User: The target is the CHY-type domain-containing protein from Acidiferrobacter.

Target sequence: MGHKVDFLCRACHYEERDLGVGCGRRPQPCLRLFRCDNCHSIGSTWVGAGGVPRCSLCYHDAITLLADDVMGVACPKCAAAGIFAHHREDVWE

Starting binder: GNKKQVKKLLKKIKKKMKEDPRLARRFRKFIRELKKEGADSEESRQRLKMRIMVLFPELADLMPDDEEALSMLMKALVA

A model of the two together, with the target as the first chain:
């Protein structure tokens, strides 16, 4: 079971919506939040399916995985503080 | 085989896109970007697979592993 998350940077208005976090019907693989150091994006990607986790946008492996309950990180576009909004009522399996 | 599996997945994707117009817009934007990058390749098939599994996580278990099936998805969605 998992939930959905939005990311918003109020300074430059970069946003990513409906990012999945958590596991499906099985304990793994799971969706994990990341910041991509290659394309400078926020996203989620499957982890635990074998192989190296990769950016779900540019497919490079230069990503930093974030905690599932993360509330904020520096915006990858402008470096200002960005915020995650967790919609735990928006469940996926 | 592959045709049936791909058809089932496409039907479910279309249903989800009807239910959520914002999701549909993001997926179509990705498809347009992928189309501009050109030919069907192992990398482009994996990128399509990854994007579908991330945007439609509840459908991840229906995703085929077979390269022929991924190429069929590519043809159906990207042409």
């Amino acid at each position: 079971m998992g939930h959905k998350v939005d990311f918003l940077c109020r300074a430059c208005h970069y946003e990513e919506r409906d990012l999945g976090v958590g596991c499906g019907r099985r304990p793994q693989p799971c969706l994990r939040l990341f910041r991509c150091d290659n394309c400078h994006s926020i996203g989620s990607t499957w982890v635990g399916a074998g192989g190296v986790p990769r950016c779900s946008l540019c497919y490079h492996d230069a990503i930093t995985l974030l905690a599932d309950d993360v509330m904020g990180v520096a915006c990858p576009k402008c470096a200002a503080a960005g915020i995650f909004a967790h919609h735990r009522e928006d469940v996926w399996e | 085989g592959n045709k049936k599996q791909v058809k089932k997945l496409l039907k479910k994707i279309k249903k989800k896109m009807k239910e959520d117009p914002r999701l549909a817009r993001r997926f179509r934007k990705f498809i347009r970007e992928l189309k501009k990058e050109g030919a069907d390749s192992e990398e482009s098939r994996q990128r399509l697979k990854m994007r579908i599994m991330v945007l439609f996580p509840e459908l991840a278990d229906l995703m085929p592993d077979d390269e022929e099936a991924l190429s069929m998805l590519m043809k159906a969605l990207v042409a």

Reply: All structures and binding changes discussed here are computational predictions, not observations.

User: Does mutating the binder's proline 57 to methionine damage the interface?

Reply: Yes, binding likely suffers badly. In helix 4, Pro57 rests against the target's Leu31, Trp46 and Trp92, whereas the methionine candidate has no reliable placement. Proline's compact, rigid ring may suit this hydrophobic patch better than a long, flexible chain.

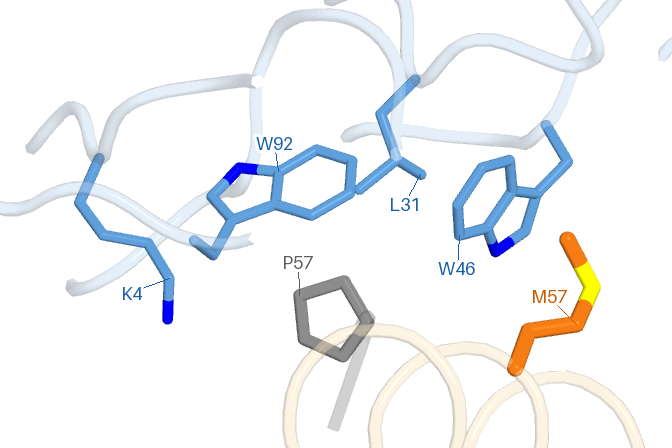
Proline 57 to methionine, overlaid on the earlier pose, with the old side chain gray, the new one orange and target Leu31, Trp46 and Trp92 blue. Only one of the repeated predictions is pictured each time, with dashes for its possible hydrogen bonds; the text goes by what most predictions agree on, which may be fewer bonds.

User: Is glutamate 19 to lysine an improvement or a regression?

Reply: Neither; it is predicted to perform on par. Neither side chain keeps hold of the target from this helix 1 position. Elsewhere a hydrogen bond and a salt bridge appear without evident benefit, so the starting design remains the incumbent.

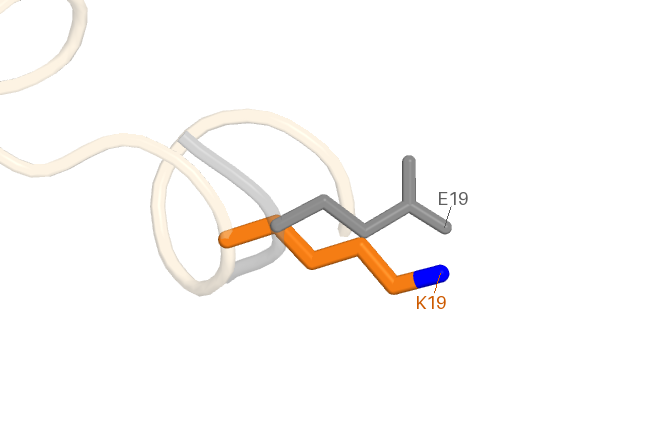
Glutamate 19 to lysine, with no target residue near enough to draw.

User: What does methionine 53 to aspartate do to affinity?

Reply: It sharply lowers predicted affinity. Met53, in helix 3, lies against target Trp46 and hydrogen-bonds to it through the backbone. With aspartate, no convincing complex emerges, perhaps because a short, charged side chain covers an aromatic ring poorly.

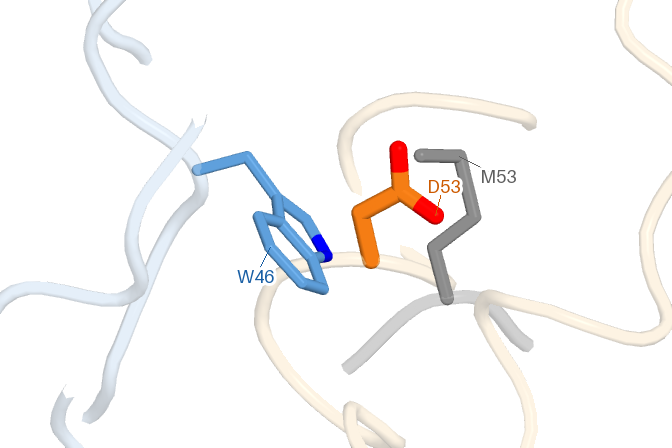
Methionine 53 to aspartate, overlaid on the earlier pose beside target Trp46.

User: I need a binder at least as good as the incumbent. Does glutamate 58 to aspartate with alanine 60 to lysine clear that bar?

Reply: Yes, it is predicted to match the incumbent, though it doesn't replace it. In helix 4, Lys60 keeps alanine's contact with target Trp46 and adds Pro29. Glu58 grazes target Trp92 and Glu93, and Asp58 only Glu93.

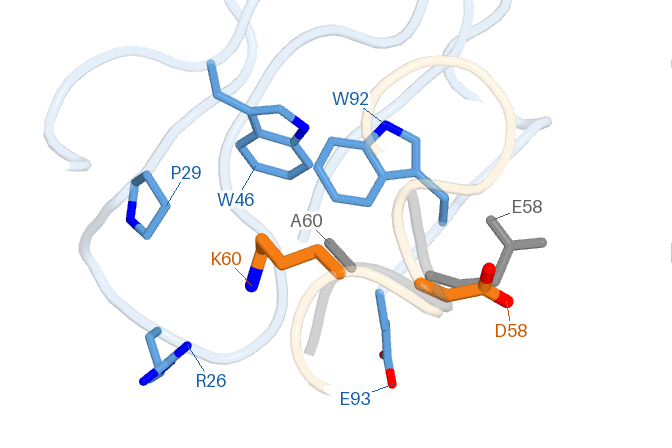
Alanine 60 to lysine and glutamate 58 to aspartate, with target Pro29, Trp46, Trp92 and Glu93.

User: Might methionine 53 to tyrosine with glutamate 58 to valine bind more poorly?

Reply: Yes, much poorer binding is expected. The incumbent meets target Trp46 with Met53 and brushes Trp92 and Glu93 with Glu58, but this candidate cannot be placed with confidence. Either mutation could be responsible.

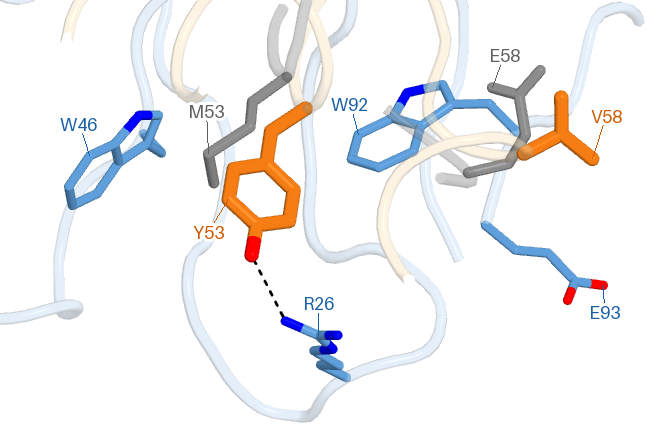
Methionine 53 to tyrosine and glutamate 58 to valine, with target Trp46, Trp92 and Glu93.

User: Does arginine 22 to tryptophan with arginine 51 to lysine enhance affinity?

Reply: No, predicted affinity is diminished. In helix 2, Trp22 leans on target Arg17 where two positive charges were close, while position 51 in helix 3 still skims target Ser56 and Leu57. Binder Arg26 trades its salt bridge with target Asp18 for one with Glu16, and binder Asp61 gains one with target Arg25. These contacts don't clearly explain the decline.

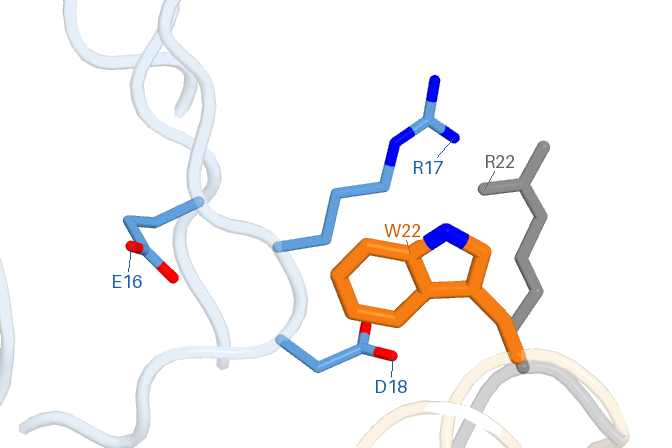
Arginine 22 to tryptophan, with target Glu16, Arg17 and Asp18.

User: Can you tell me whether arginine 47 to phenylalanine with proline 57 to tyrosine damages the interface?

Reply: Yes, binding likely suffers severely. The incumbent sets helix 3's Arg47 against target Tyr59 and Pro57 against the hydrophobic patch; the candidate finds no dependable binding position. Losing proline is a plausible cause, though this pair doesn't isolate it.

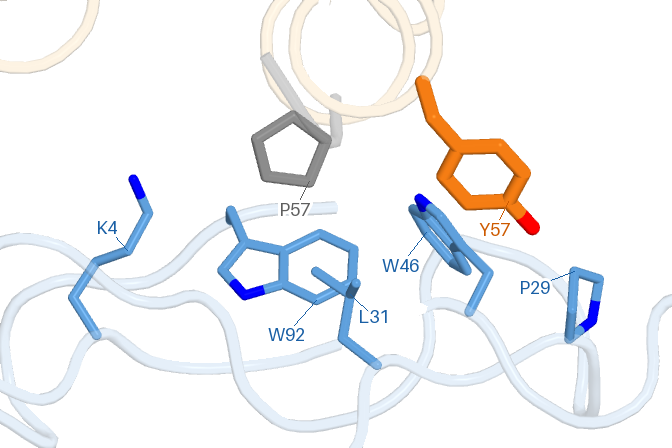
Proline 57 to tyrosine, overlaid on the earlier pose near target Leu31, Trp46 and Trp92.

User: Is arginine 22 to methionine with methionine 53 to valine an improvement or a regression?

Reply: A predicted regression. Met22 removes the charge near target Arg17 but makes no lasting contact. Val53 still touches target Trp46, without the backbone hydrogen bond, and that tryptophan loses binder Ala60 while gaining binder Lys49. Short, branched valine may alter the fit there.

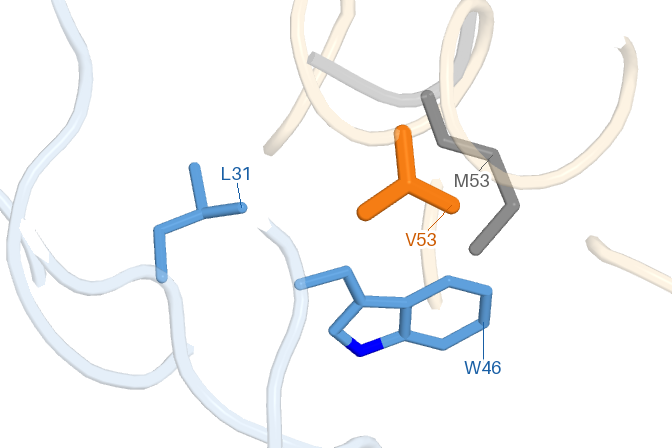
Methionine 53 to valine, with target Leu31 and Trp46.

User: What does mutating the binder's arginine 26 to glutamine do to affinity?

Reply: It lowers computed affinity. From helix 2, arginine lies against target Arg17 and Asp18, forming a salt bridge with the latter. Neutral glutamine instead hydrogen-bonds to Arg17's backbone. The lost charge pairing probably matters, despite new contacts elsewhere.

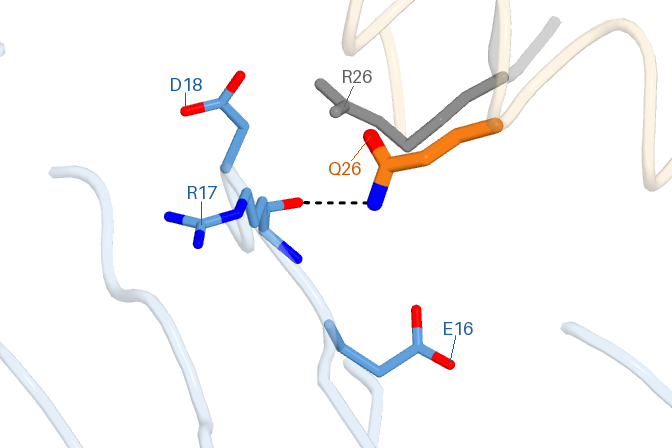
Arginine 26 to glutamine, with target Glu16, Arg17 and Asp18.

User: Is valine 54 to leucine with proline 57 to tryptophan at least as good as the incumbent?

Reply: No, it is predicted to fall far short. Val54, in helix 3, sits on target Ser56, and Pro57 on the hydrophobic patch. Enlarging both leaves the binding position uncertain, possibly through crowding.

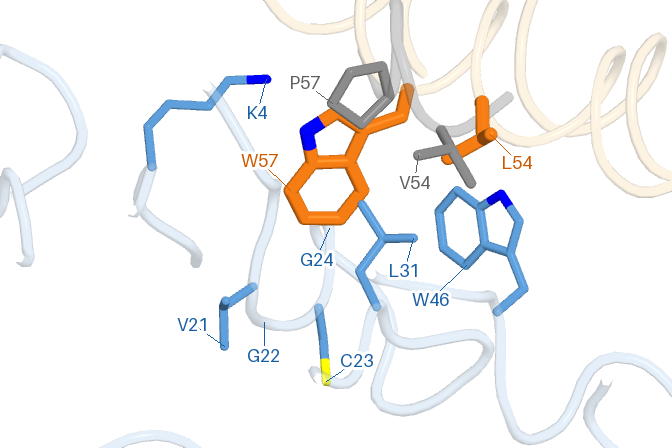
Proline 57 to tryptophan and valine 54 to leucine, with target Lys4, Leu31 and Trp46.

User: Might glutamate 43 to glutamine with glutamate 58 to lysine bind more poorly?

Reply: Yes, far poorer binding is expected, with no trustworthy arrangement of the complex. In the incumbent, helix 3's Glu43 only brushes target Tyr59, as Glu58 does Trp92 and Glu93. Such light contacts don't explain so large a loss, though the shift toward positive charge may contribute.

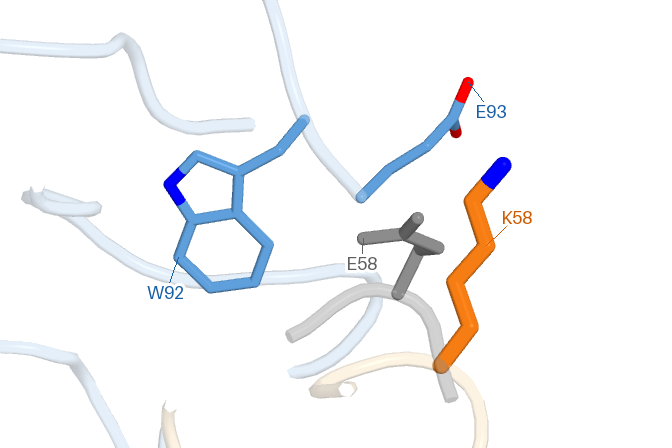
Glutamate 58 to lysine, with target Trp92 and Glu93.

User: Does leucine 23 to lysine with methionine 50 to leucine enhance affinity?

Reply: Yes, predicted affinity is enhanced, and this candidate becomes the incumbent. In helix 2, Leu23 has no stable target contact, whereas Lys23 forms a salt bridge with target Asp18, despite nearing the target's positive Lys4. In helix 3, Leu50 keeps methionine's contact with target Ser56 and adds Arg54 and Tyr59. Binder Arg26 also gains a hydrogen bond to target Arg17's backbone. Charge pairing, broader packing or both could account for the gain.

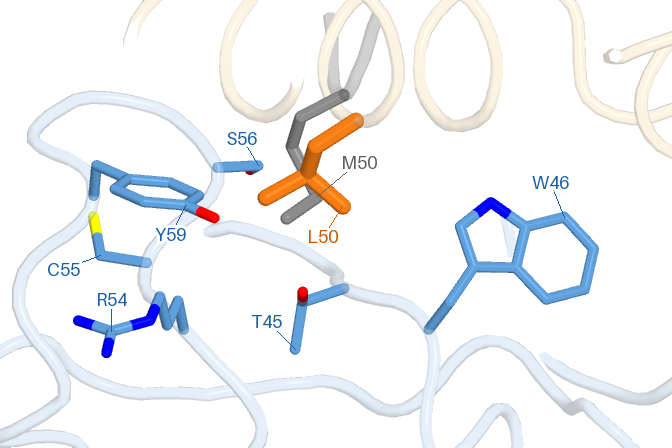
Methionine 50 to leucine, with target Arg54, Ser56 and Tyr59.

User: Does leucine 50 to threonine with proline 57 to tyrosine damage the new incumbent's interface?

Reply: Yes, binding likely suffers greatly. The mutations replace both the leucine against target Arg54, Ser56 and Tyr59 and the proline on the hydrophobic patch, and no clear binding mode remains. Threonine's own effect cannot be separated out.

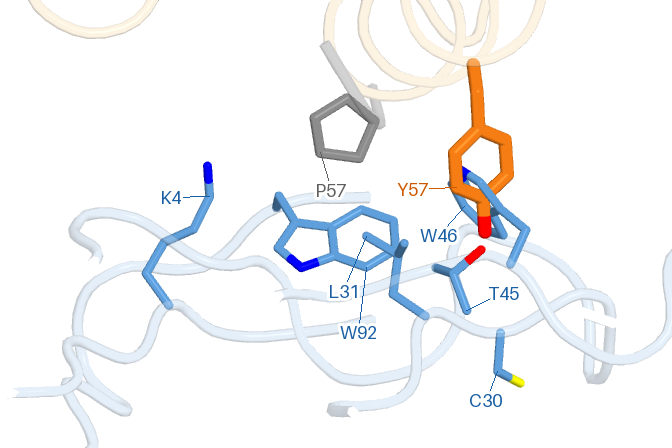
Proline 57 to tyrosine, overlaid on the earlier pose by target Leu31, Trp46 and Trp92.

User: Is proline 57 to leucine alone an improvement or a regression?

Reply: A large predicted regression. Proline's fit against target Leu31, Trp46 and Trp92 gives way to an unresolved placement. As with methionine, hydrophobicity seems insufficient; proline's shape or its restraint on the backbone may be what counts.

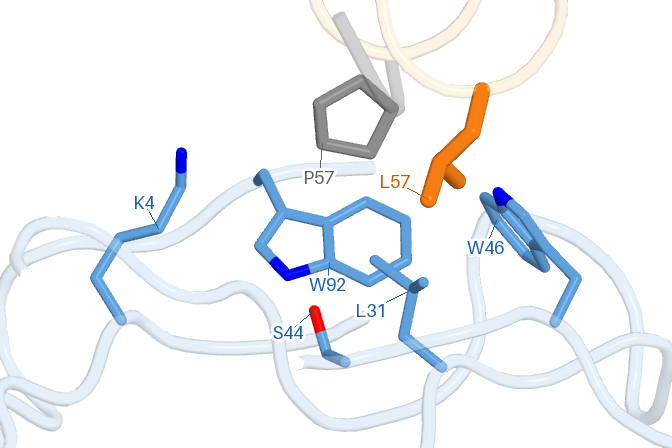
Proline 57 to leucine, overlaid on the earlier pose with target Leu31, Trp46 and Trp92.

User: What do glutamine 46 to asparagine and methionine 53 to tyrosine together do to affinity?

Reply: They greatly lower modelled affinity. In helix 3, Gln46 rests on target Tyr59, which the shorter asparagine scarcely reaches. Tyr53 contacts target Pro29 and Trp46 but lacks methionine's backbone hydrogen bond. Binder Arg26 also loses its hydrogen bond, and binder Leu50 shifts from target Arg54 toward Thr45 and Trp46, suggesting that the pair unsettles the wider interface.

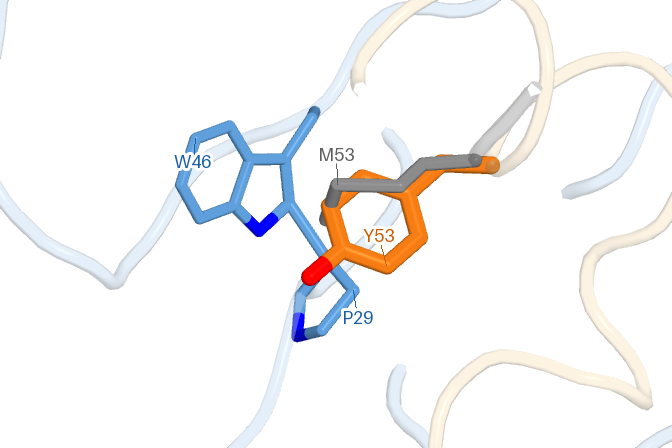
Methionine 53 to tyrosine, with target Pro29 and Trp46.

User: I need to at least match the incumbent. Does valine 54 to tyrosine with glutamate 58 to lysine manage that?

Reply: No, it is expected to fall far short. Val54 sits on target Ser56 and Glu58 grazes Glu93, but the candidate has no credible placement. Tyrosine may be too bulky, or the charge reversal may hurt, since both candidates with Lys58 fare badly.

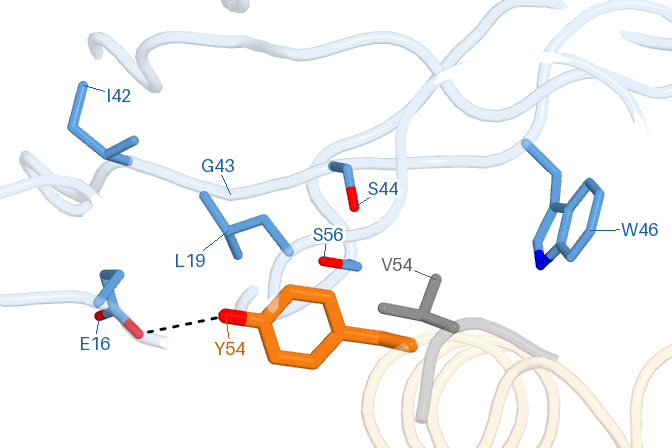
Valine 54 to tyrosine, with target Ser44, Trp46 and Ser56.

User: Might valine 54 to threonine bind more poorly?

Reply: No, it is predicted to bind better, and it becomes the incumbent. Threonine keeps valine's contact with target Ser56, while binder Pro57 loses its contact with target Trp46. The contacts don't explain the gain, although a similarly sized side chain bearing a hydroxyl may suit the polar serine better.

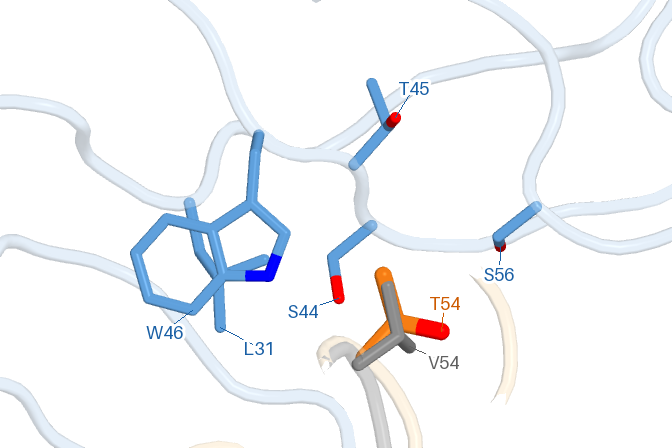
Valine 54 to threonine, with target Ser44, Thr45 and Ser56.

User: Does glutamate 58 to aspartate with leucine 62 to aspartate enhance affinity?

Reply: No, computed affinity is diminished. Asp58 turns a glancing contact with target Glu93 into a hydrogen bond to its backbone, and position 62 has no persistent target contact either way. Since Asp58 is tolerated in an earlier pairing, suspicion falls on Asp62, which might destabilize helix 4.

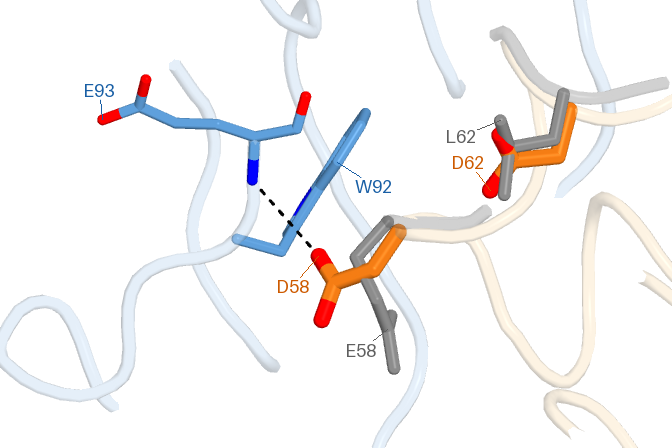
Glutamate 58 to aspartate and leucine 62 to aspartate, with target Trp92 and Glu93.

User: Does phenylalanine 30 to histidine with glutamate 43 to aspartate damage the interface?

Reply: Yes, binding likely suffers. In helix 2, His30 loses phenylalanine's faint contact with target Leu57. Glu43 lies against target Tyr59 in this incumbent, but the shorter aspartate hardly reaches it. Either loss could contribute.

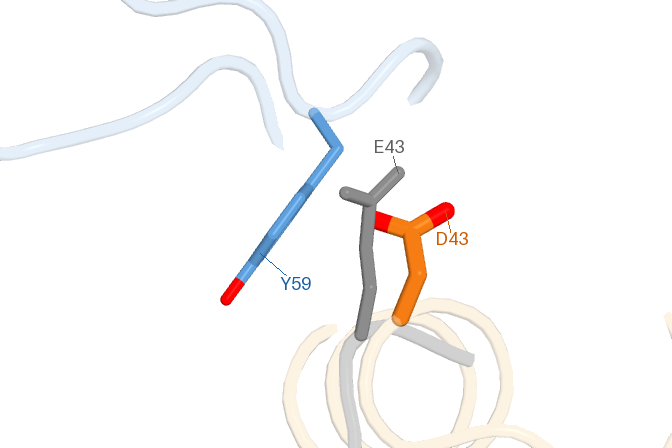
Glutamate 43 to aspartate, with target Tyr59.

User: Which design is best overall, and what does this target want from a binder?

Reply: The best carries leucine 23 to lysine, methionine 50 to leucine and valine 54 to threonine. It is predicted to bind far better than the starting design, with a confidently modelled interface.

Final binder: GNKKQVKKLLKKIKKKMKEDPRKARRFRKFIRELKKEGADSEESRQRLKLRIMTLFPELADLMPDDEEALSMLMKALVA

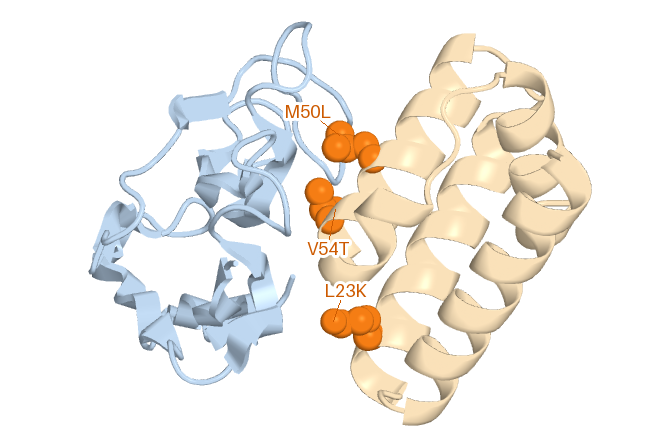
The final complex, with the target pale blue, the binder pale orange and the side chains that differ from the start as orange spheres.

The predictions favor Pro57 against target Leu31 and Trp92, with Met53 and Ala60 on target Trp46; position 60 also accepts lysine when paired with Asp58. Along helix 3, they favor a small, polar threonine at 54 on target Ser56, and the long side chains of Glu43, Gln46 and Arg47 on target Tyr59. Leu50, spanning target Arg54, Ser56 and Tyr59, is favored jointly with Lys23, which along with binder Arg26 supplies positive charge near target Asp18.

They argue against replacing Pro57 or Met53, or neutralizing binder Arg26. Less certainly, because the evidence comes from paired mutations, they also disfavor bulk at 54, shorter side chains at 43 and 46, lysine at 58 and aspartate at 62.